# A minibinder on the helices of alkylhydroperoxidase

The starting design is a 66-residue minibinder that lays two helices against an alkylhydroperoxidase from Actinomycetes.

Target sequence: MDAIRAVRHDHLQKAIAAGGVDPKLLALVHLRASQINSCSACVHASVAGGRKAGDTDERLHNVAAWREAPFYTDAERAALALAEAATRLQDGAEGVTDAIWEEANAHFTEEQIGAINLEIALTNFFNRINRTIKEPAGRTWG

Starting binder: SFEAFIKAFKPMFKALLKAAGKSKKVRKTLIEEMFEMLNEELKKNGEPEMTKEEFLELFKDVIEDN

Predicted starting complex, target first:
């Protein structure tokens, strides 16, 4: 028995969904973190998930430029800022600042914040596994 | 071994619950999904599945600590 292999993405997505965050936003958060971590399998899955949730190619294609692109709400921008700061952990860097945390909490309920935090944490977990084993893009996950 | 599996599974479960924070709905569903994932792994390895009551008792320190 292997505790790491027991952790299944499909089961954990159900817990994230229970927080009541728009699936389009969850996919954007997943996509942005996956781009930063350069996980091709994860980027591919994020785009597929965003389209399935009904998002547009315009929003999916432009998410790396979310600061300038006019396609996102202030709430979505707050979640993307949180995702970037929680993903770009650097020795000596501040990471998630109080300002970033407070802005996210101003736009989302406690239930939604729990789902967003869990999405970010799990995205980063799977990004690192898939980058280490060089998981190819286009493969579906069970 | 089962004991080694549980020893590794508990810290991961605790970390996921901490990420869910104060979200009662996310935490509740996460507990349910962790139970199902544990039983899928037990079944895959030919081990007896755990009842919900056995699971909650075994992991009560993780669940109640959060």
């Amino acid at each position: 028995m292997d505790a790491i292999r027991a952790v299944r993405h499909d089961h954990l997505q159900k817990a994230i969904a229970a927080g009541g965050v728009d699936p389009k936003l969850l996919a954007l958060v997943h996509l942005r973190a996956s781009q930063i971590n350069s996980c091709s399998a994860c980027v591919h899955a994020s785009v597929a998930g965003g389209r399935k949730a009904g998002d547009t190619d315009e929003r999916l294609h432009n998410v790396a430029a979310w600061r300038e692109a006019p396609f996102y709400t202030d709430a979505e921008r707050a979640a993307l800022a949180l995702a970037e700061a929680a993903t770009r952990l650097q020795d000596g860097a501040e990471g998630v600042t109080d300002a970033i945390w407070e802005e996210a909490n101003a736009h989302f309920t406690e239930e939604q914040i729990g789902a967003i935090n869990l999405e970010i944490a799990l995205t980063n977990f799977f990004n690192r596994i898939n980058r280490t084993i060089k998981e190819p893009a286009g493969r579906t996950w069970g | 071994s089962f004991e080694a599996f549980i020893k590794a599974f508990k810290p991961m479960f605790k970390a996921l619950l901490k990420a869910a924070g104060k979200s009662k709905k996310v935490r509740k569903t996460l507990i349910e999904e962790m139970f199902e994932m544990l039983n899928e792994e037990l079944k895959k390895n030919g081990e007896p599945e755990m009842t919900k009551e056995e699971f909650l008792e075994l992991f009560k320190d993780v669940i109640e600590d959060n």

The binder's first helix runs from target Met1 across to target Leu118 and Leu122. A loop turns past target Glu111, and the second helix returns along target Ala15 and His11. Residues not labelled as the target's belong to the binder.

Nothing here is measured in a lab: the structures are predictions, and each effect is judged from the computed interface. Every mutant is compared with the parent sequence, the best design up to that point.

## Along the two helices

The first mutant combines Ala19 to Gly, Lys25 to Phe and Glu41 to Gln. Ala19 touches target Leu118, Lys25 meets target Ala18 and Glu111, and Glu41 lies against target Met1 and Ala6 while hydrogen bonding to the target's Asp2 backbone. Against the target, this form is predicted to perform worse than the parent sequence. Phe25 preserves the old contacts, but Gly19 trades target Leu118 for a backbone hydrogen bond to target Asn117, and Gln41 retains only target Ala6. A looser hold on the target's N-terminus may contribute.

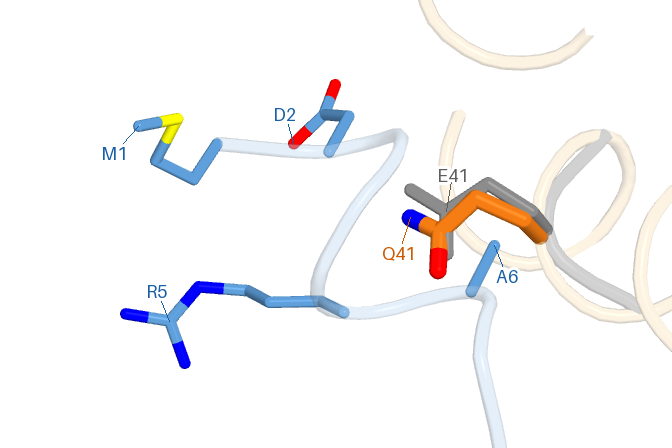
Glu41 to Gln beside target Met1, Asp2, Arg5 and Ala6, with the old side chain gray, the new one orange and target residues blue. Throughout, dashed lines are the polar contacts of just the one model drawn; the text follows the consensus of the predictions, so the two can differ.

Next come Phe2 to Leu and Glu40 to Ser. Phe2 rests on target Met1, while Glu40 forms a salt bridge with target Arg8 and a hydrogen bond with target His11. Probably, the pair leaves the modelled binder holding the target just as tightly. Leu2 still reaches target Met1, but Ser40 has no lasting contact. Glu40's bonds seem dispensable, perhaps because water competes for such polar partners.

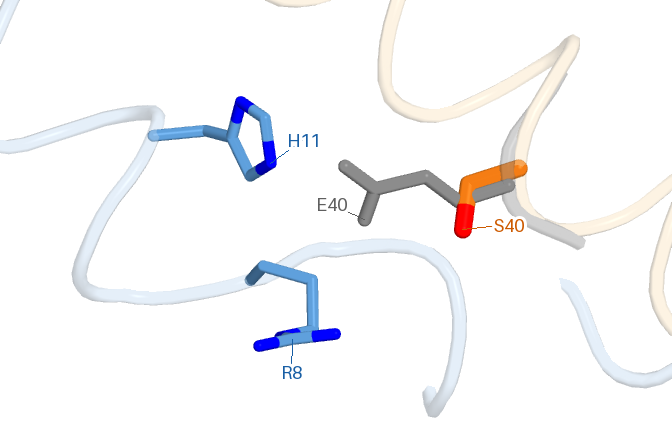
Glu40 to Ser, with target Arg8 and His11.

Ala19 to Gln is paired with Glu33 to Met. Ala19 sits on target Leu118; Glu33 lies along target His11 and Lys14, hydrogen bonding to the histidine. Given these substitutions, the binder is expected to bind worse. Gln19 adds contact with target Asn117 and Ala121. Met33 keeps both neighbours but loses the charge and the hydrogen bond, a possible cost.

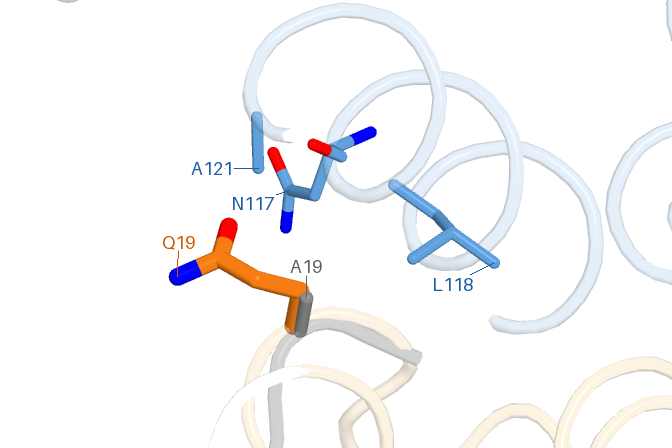
Ala19 to Gln among target Asn117, Leu118 and Ala121.

## The loop and the nonpolar patches on either side

Met12 to Ile comes with Ser23 to Ala. Met12 covers target Ala3 and Val7, and Ser23 hydrogen bonds to the side chain and backbone of target Glu111. I'd call this pair a predicted winner for binding, and it becomes the parent sequence. Ile12 covers the same residues, while Ala23 stays against target Glu111 without the hydrogen bonds. Leu16 now reaches target Leu12, and Val26's backbone bonds to target Glu111. The binder may be seating better, though neither substitution can take the credit alone.

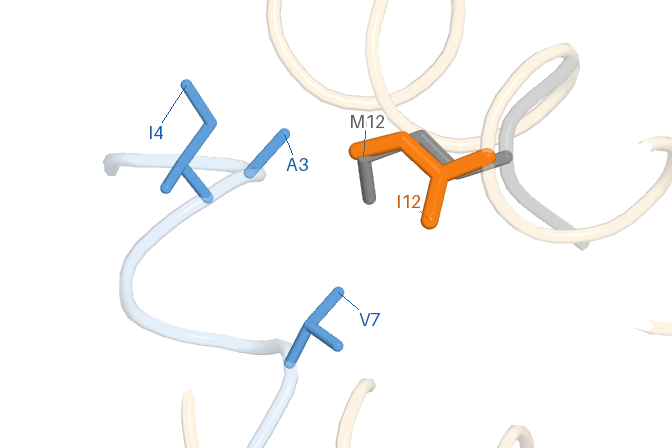
Met12 to Ile, facing target Ala3, Ile4 and Val7.

The following mutant carries Ala23 to Gly, Val26 to Ala and Glu40 to His. Ala23 touches target Glu111, Val26 bonds to it and leans on target Ala115, and Glu40 engages target Arg8 and His11. This form performs far worse than the parent sequence in the prediction. Gly23 and His40 only graze the target, and Ala26 loses target Ala115. Since Ser was tolerated at 40, I suspect the thinner packing and more flexible loop.

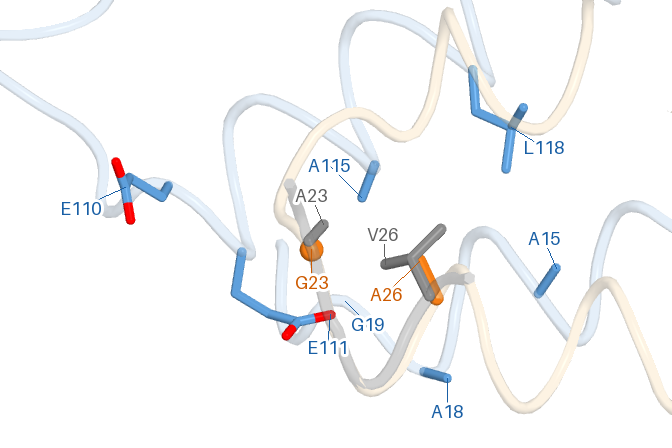
Val26 to Ala and Ala23 to Gly near target Glu110, Glu111 and Ala115.

Ala19 to Gln returns, now with Phe2 to Val; the original residues contact target Leu118 and Met1, respectively. The modelled binder probably holds on just as tightly. Val2 keeps its partner, and Gln19 spans target Leu118 and Ala121. That points toward Met33 in the earlier Gln19 mutant, although the parent sequence has since changed.

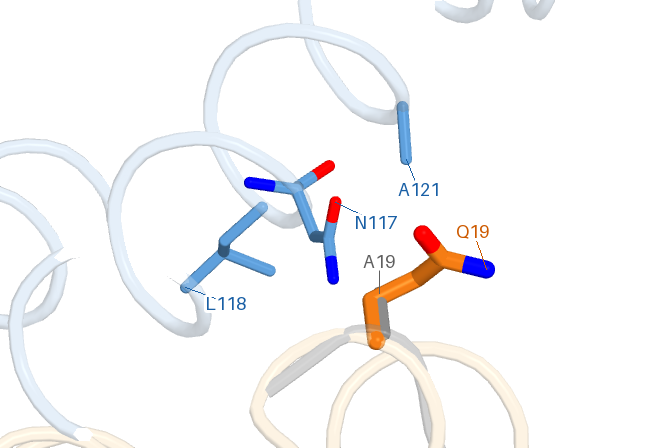
Ala19 to Gln, with target Asn117, Leu118 and Ala121.

Then come Phe2 to Arg, Ala8 to Glu and Thr29 to Val. Phe2 touches target Met1, Ala8 brushes target Ala3, and Thr29 meets target Lys14 and Ala15. With all three, the binder is predicted to bind better, and this becomes the parent sequence. Arg2 and Glu8 make only glancing contact, while Val29 extends to target Ala18. Replacing threonine's hydroxyl with a methyl plausibly suits this alanine-rich surface, but that substitution is never tested alone.

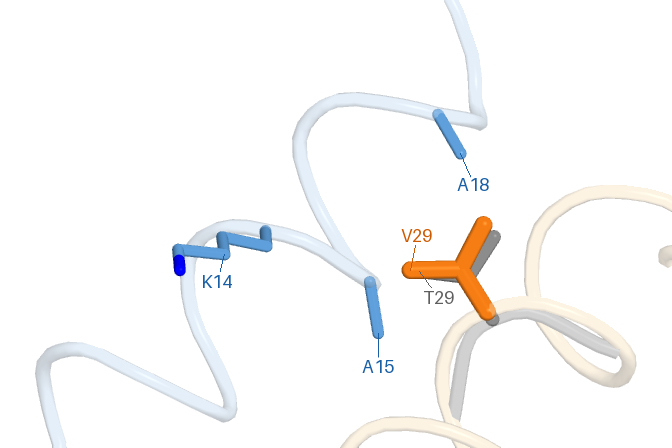
Thr29 to Val against target Lys14, Ala15 and Ala18.

## The rim and beyond

Phe35 to His and Glu49 to Thr alter residues with no persistent target contact. I'd call them neutral for predicted binding. The replacements also stay clear of the target, which likely explains the indifference.

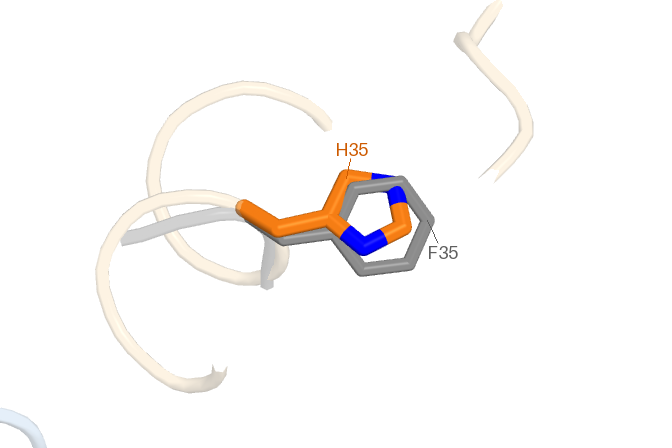
Phe35 to His, with no target residue close enough to draw.

Lys7 to Arg and Lys22 to Arg involve one residue off the interface and one, Lys22, against target Glu110. This form is computed to perform on a par with the parent sequence. Arg7 stays away and Arg22 keeps the contact, as might be expected when one long, positive side chain replaces another.

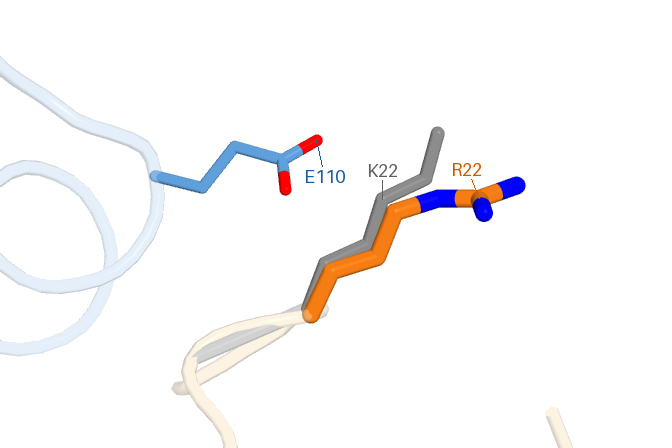
Lys22 to Arg beside target Glu110.

Ile31 to Thr and Leu38 to Ala change second-helix residues that make no regular contact with the target. Probably, they leave predicted binding just as tight. Neither replacement reaches the target, though Leu42 picks up target Met1. Trimming nonpolar side chains could still affect the binder's own stability.

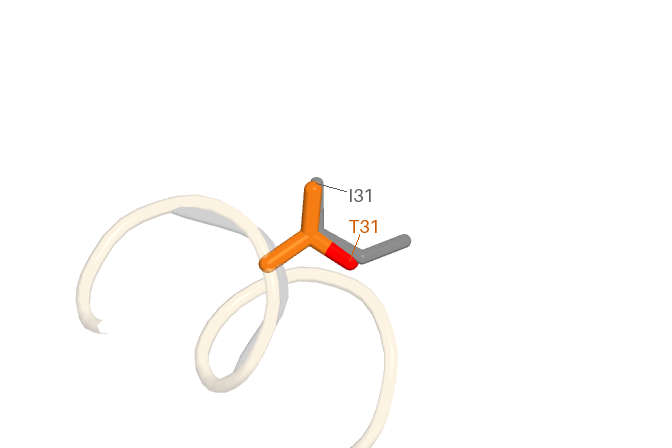
Ile31 to Thr, with no target residue near enough to show.

## The central face and the target's N-terminus

Another mutant combines Glu8 to Ala, Ile12 to Val and Glu33 to Lys. Glu8 skims target Ala3, Ile12 now covers target Ala3, Ile4 and Val7, and Glu33 hydrogen bonds to target His11. If the binder gets these, it is expected to bind worse. Ala8 remains marginal, the shorter Val12 only brushes target Val7, and Lys33 loses the hydrogen bond while placing positive charge beside target Lys14. Lost packing and repulsion are both plausible causes.

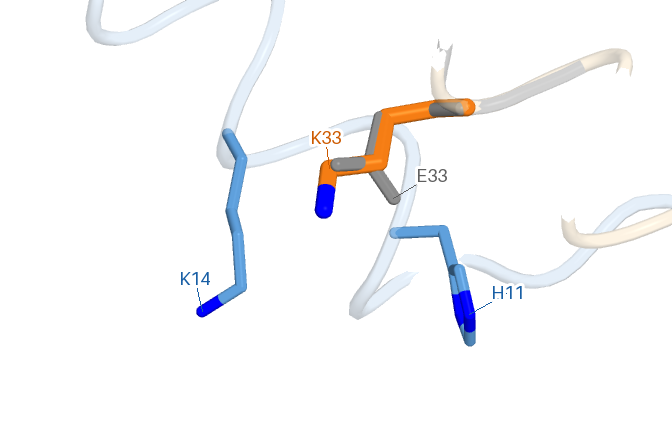
Glu33 to Lys, next to target His11 and Lys14.

Next are Ala19 to Phe, Lys24 to Arg and Val26 to His. Ala19 meets target Leu118, the backbones of Lys24 and Val26 bond to target Glu111, and Val26 also touches target Ala115. I'd call this a heavy loser for predicted binding. No reliable bound arrangement emerges, so the new contacts are unknown. Rings at 19 and 26 may be too bulky so close to the target's helices.

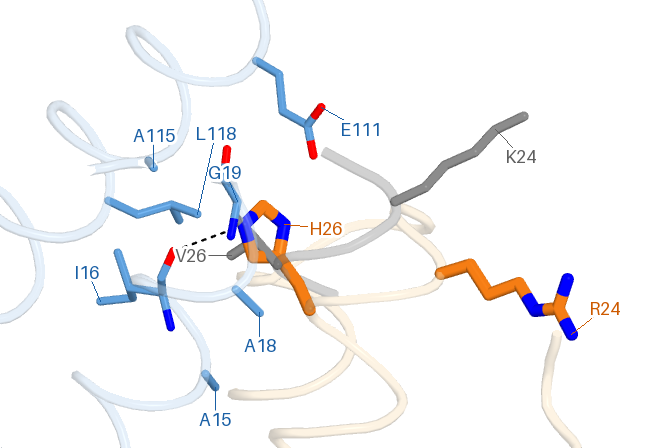
Val26 to His and Lys24 to Arg near target Ala15, Glu111, Ala115 and Leu118.

Phe9 to Tyr accompanies Leu30 to Lys. Phe9 lightly touches target Ala3 and Ala6, and Leu30 rests on target Ala15. Against the target, this form is predicted to perform far worse than the parent sequence. Its placement is too uncertain to read contacts. Both substitutions add polar groups to nonpolar surroundings, and burying lysine's charge could be especially costly.

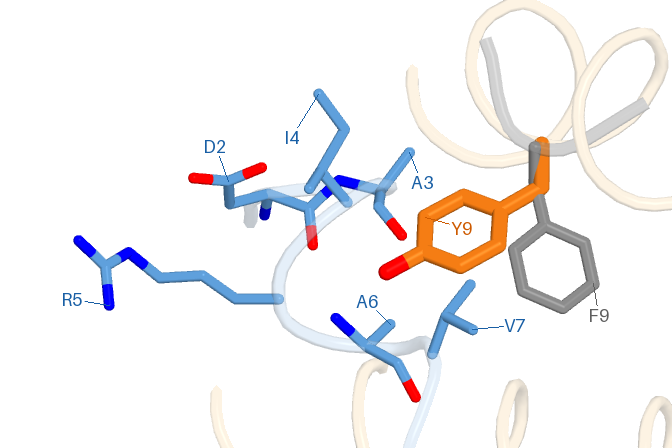
Phe9 to Tyr, overlaid on the parent sequence's pose beside target residues Asp2 through Val7.

Arg2 to Met, Glu33 to Leu and Glu41 to Arg arrive together. Arg2 grazes target Met1, while Glu33 and Glu41 hydrogen bond to target His11 and the target's Asp2 backbone, respectively. Probably, the modelled binder is left binding far less tightly. No trustworthy complex is available to inspect. Position 2 has accepted varied side chains, so the two glutamates are the likelier losses.

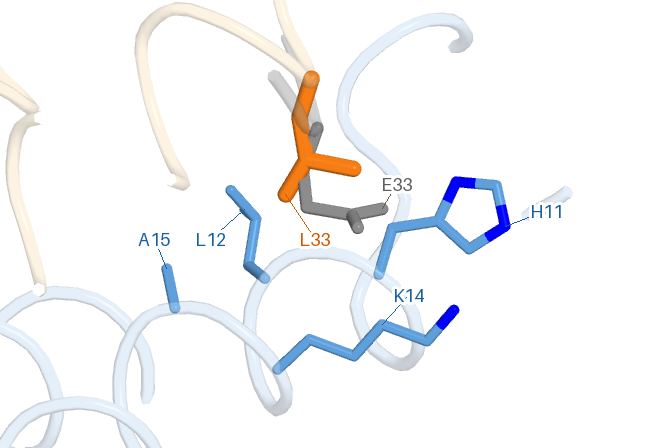
Glu33 to Leu, with target His11, Leu12, Lys14 and Ala15.

Lys22 to Arg and Phe35 to His reappear as a pair; Lys22 touches target Glu110, and Phe35 is off the interface. Given both, the binder is expected to bind no differently. His35 remains out of contact, while Arg22 now forms a salt bridge with target Glu110. An ion pair at the rim apparently adds little.

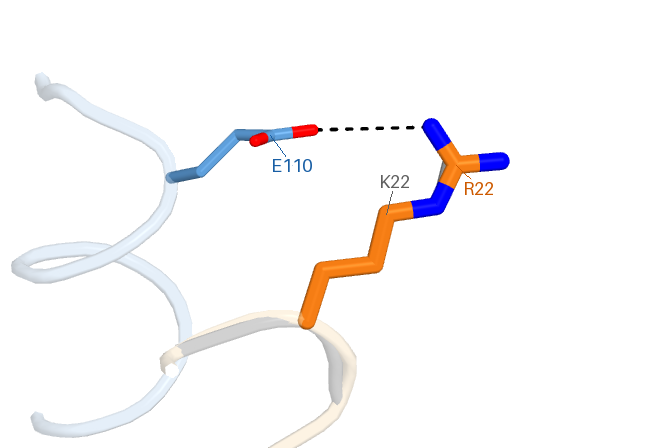
Lys22 to Arg, with target Glu110.

Glu33 to Asp joins Met37 to Trp and Asn45 to Phe. Glu33 bonds to target His11, Met37 nestles among target Val7, Arg8, His11 and Leu12, and Asn45 touches target Met1. I'd call this a major loser in predicted binding. Asp33 hydrogen bonds to the target's Ala15 backbone instead, Trp37 leaves target Arg8 and Leu12 for target Ala6, and Phe45 hardly reaches target Met1. Phe5 also loses most of its contacts, suggesting that the rigid tryptophan may displace the binder.

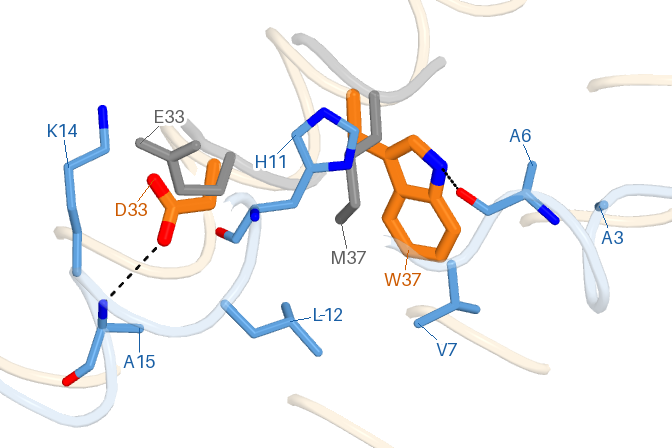
Met37 to Trp and Glu33 to Asp near target Ala6, Val7, His11, Leu12 and Ala15.

Phe5 to Met comes with Glu8 to Gln and Glu33 to Gln. Phe5 spreads across target Met1, Asp2, Ala3 and Ala6, Glu8 skims target Ala3, and Glu33 bonds to target His11. This form is predicted to perform far worse than the parent sequence. Gln33 keeps its hydrogen bond and Gln8 stays peripheral, but Met5 makes no lasting contact. Glu41, Asn45 and Glu47 also lose contacts at the target's N-terminus. The aromatic ring may anchor that whole region, though the lost charges could matter too.

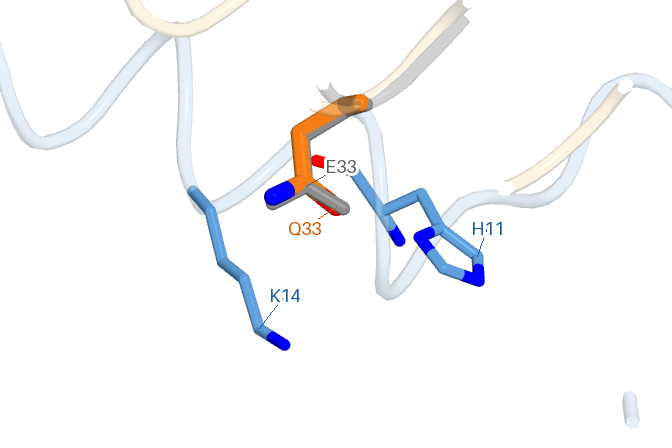
Glu33 to Gln beside target His11 and Lys14.

## The interface as a whole

The best design carries Met12 to Ile, Ser23 to Ala, Phe2 to Arg, Ala8 to Glu and Thr29 to Val. It is predicted to bind far better than the start, with a confidently modelled interface.

Final binder: SREAFIKEFKPIFKALLKAAGKAKKVRKVLIEEMFEMLNEELKKNGEPEMTKEEFLELFKDVIEDN

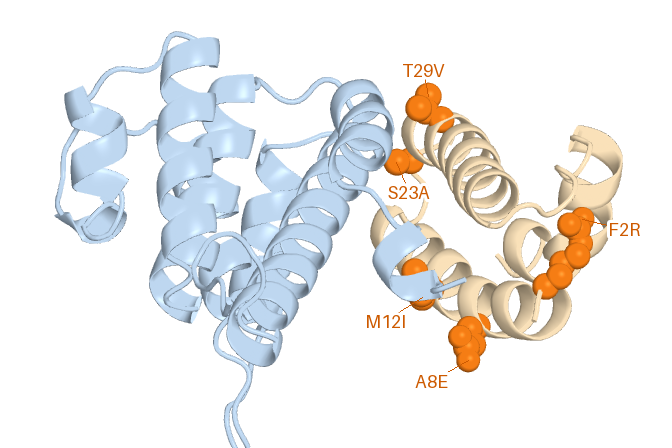
The final complex, with the target pale blue, the binder pale orange and side chains that differ from the start shown as orange spheres.

Because substitutions came in groups, single-position preferences are inferences. The predictions favor well-fitted nonpolar side chains: aromatic Phe5 over the target's N-terminus, Ile12 on target Ala3, Ile4 and Val7, and flexible Met37 beside target His11 and Leu12. Val26, Val29 and Leu30 cover the target's alanines, while Leu16, never varied, meets its leucines. The favored loop has Ala23, with the backbone of residues 24 to 26 bonding to target Glu111.

Among polar residues, the predictions favor keeping Glu33 and Glu41, since every mutant replacing either fares worse. The salt bridges at 22 and 40 seem optional, and positions 2, 7, 31, 35, 38 and 49 tolerate change. They argue against shrinking 12 or 26, glycine at 19 or 23, bulky rings at 19, 26 or 37, a charge at 30, and giving up the ring at 5.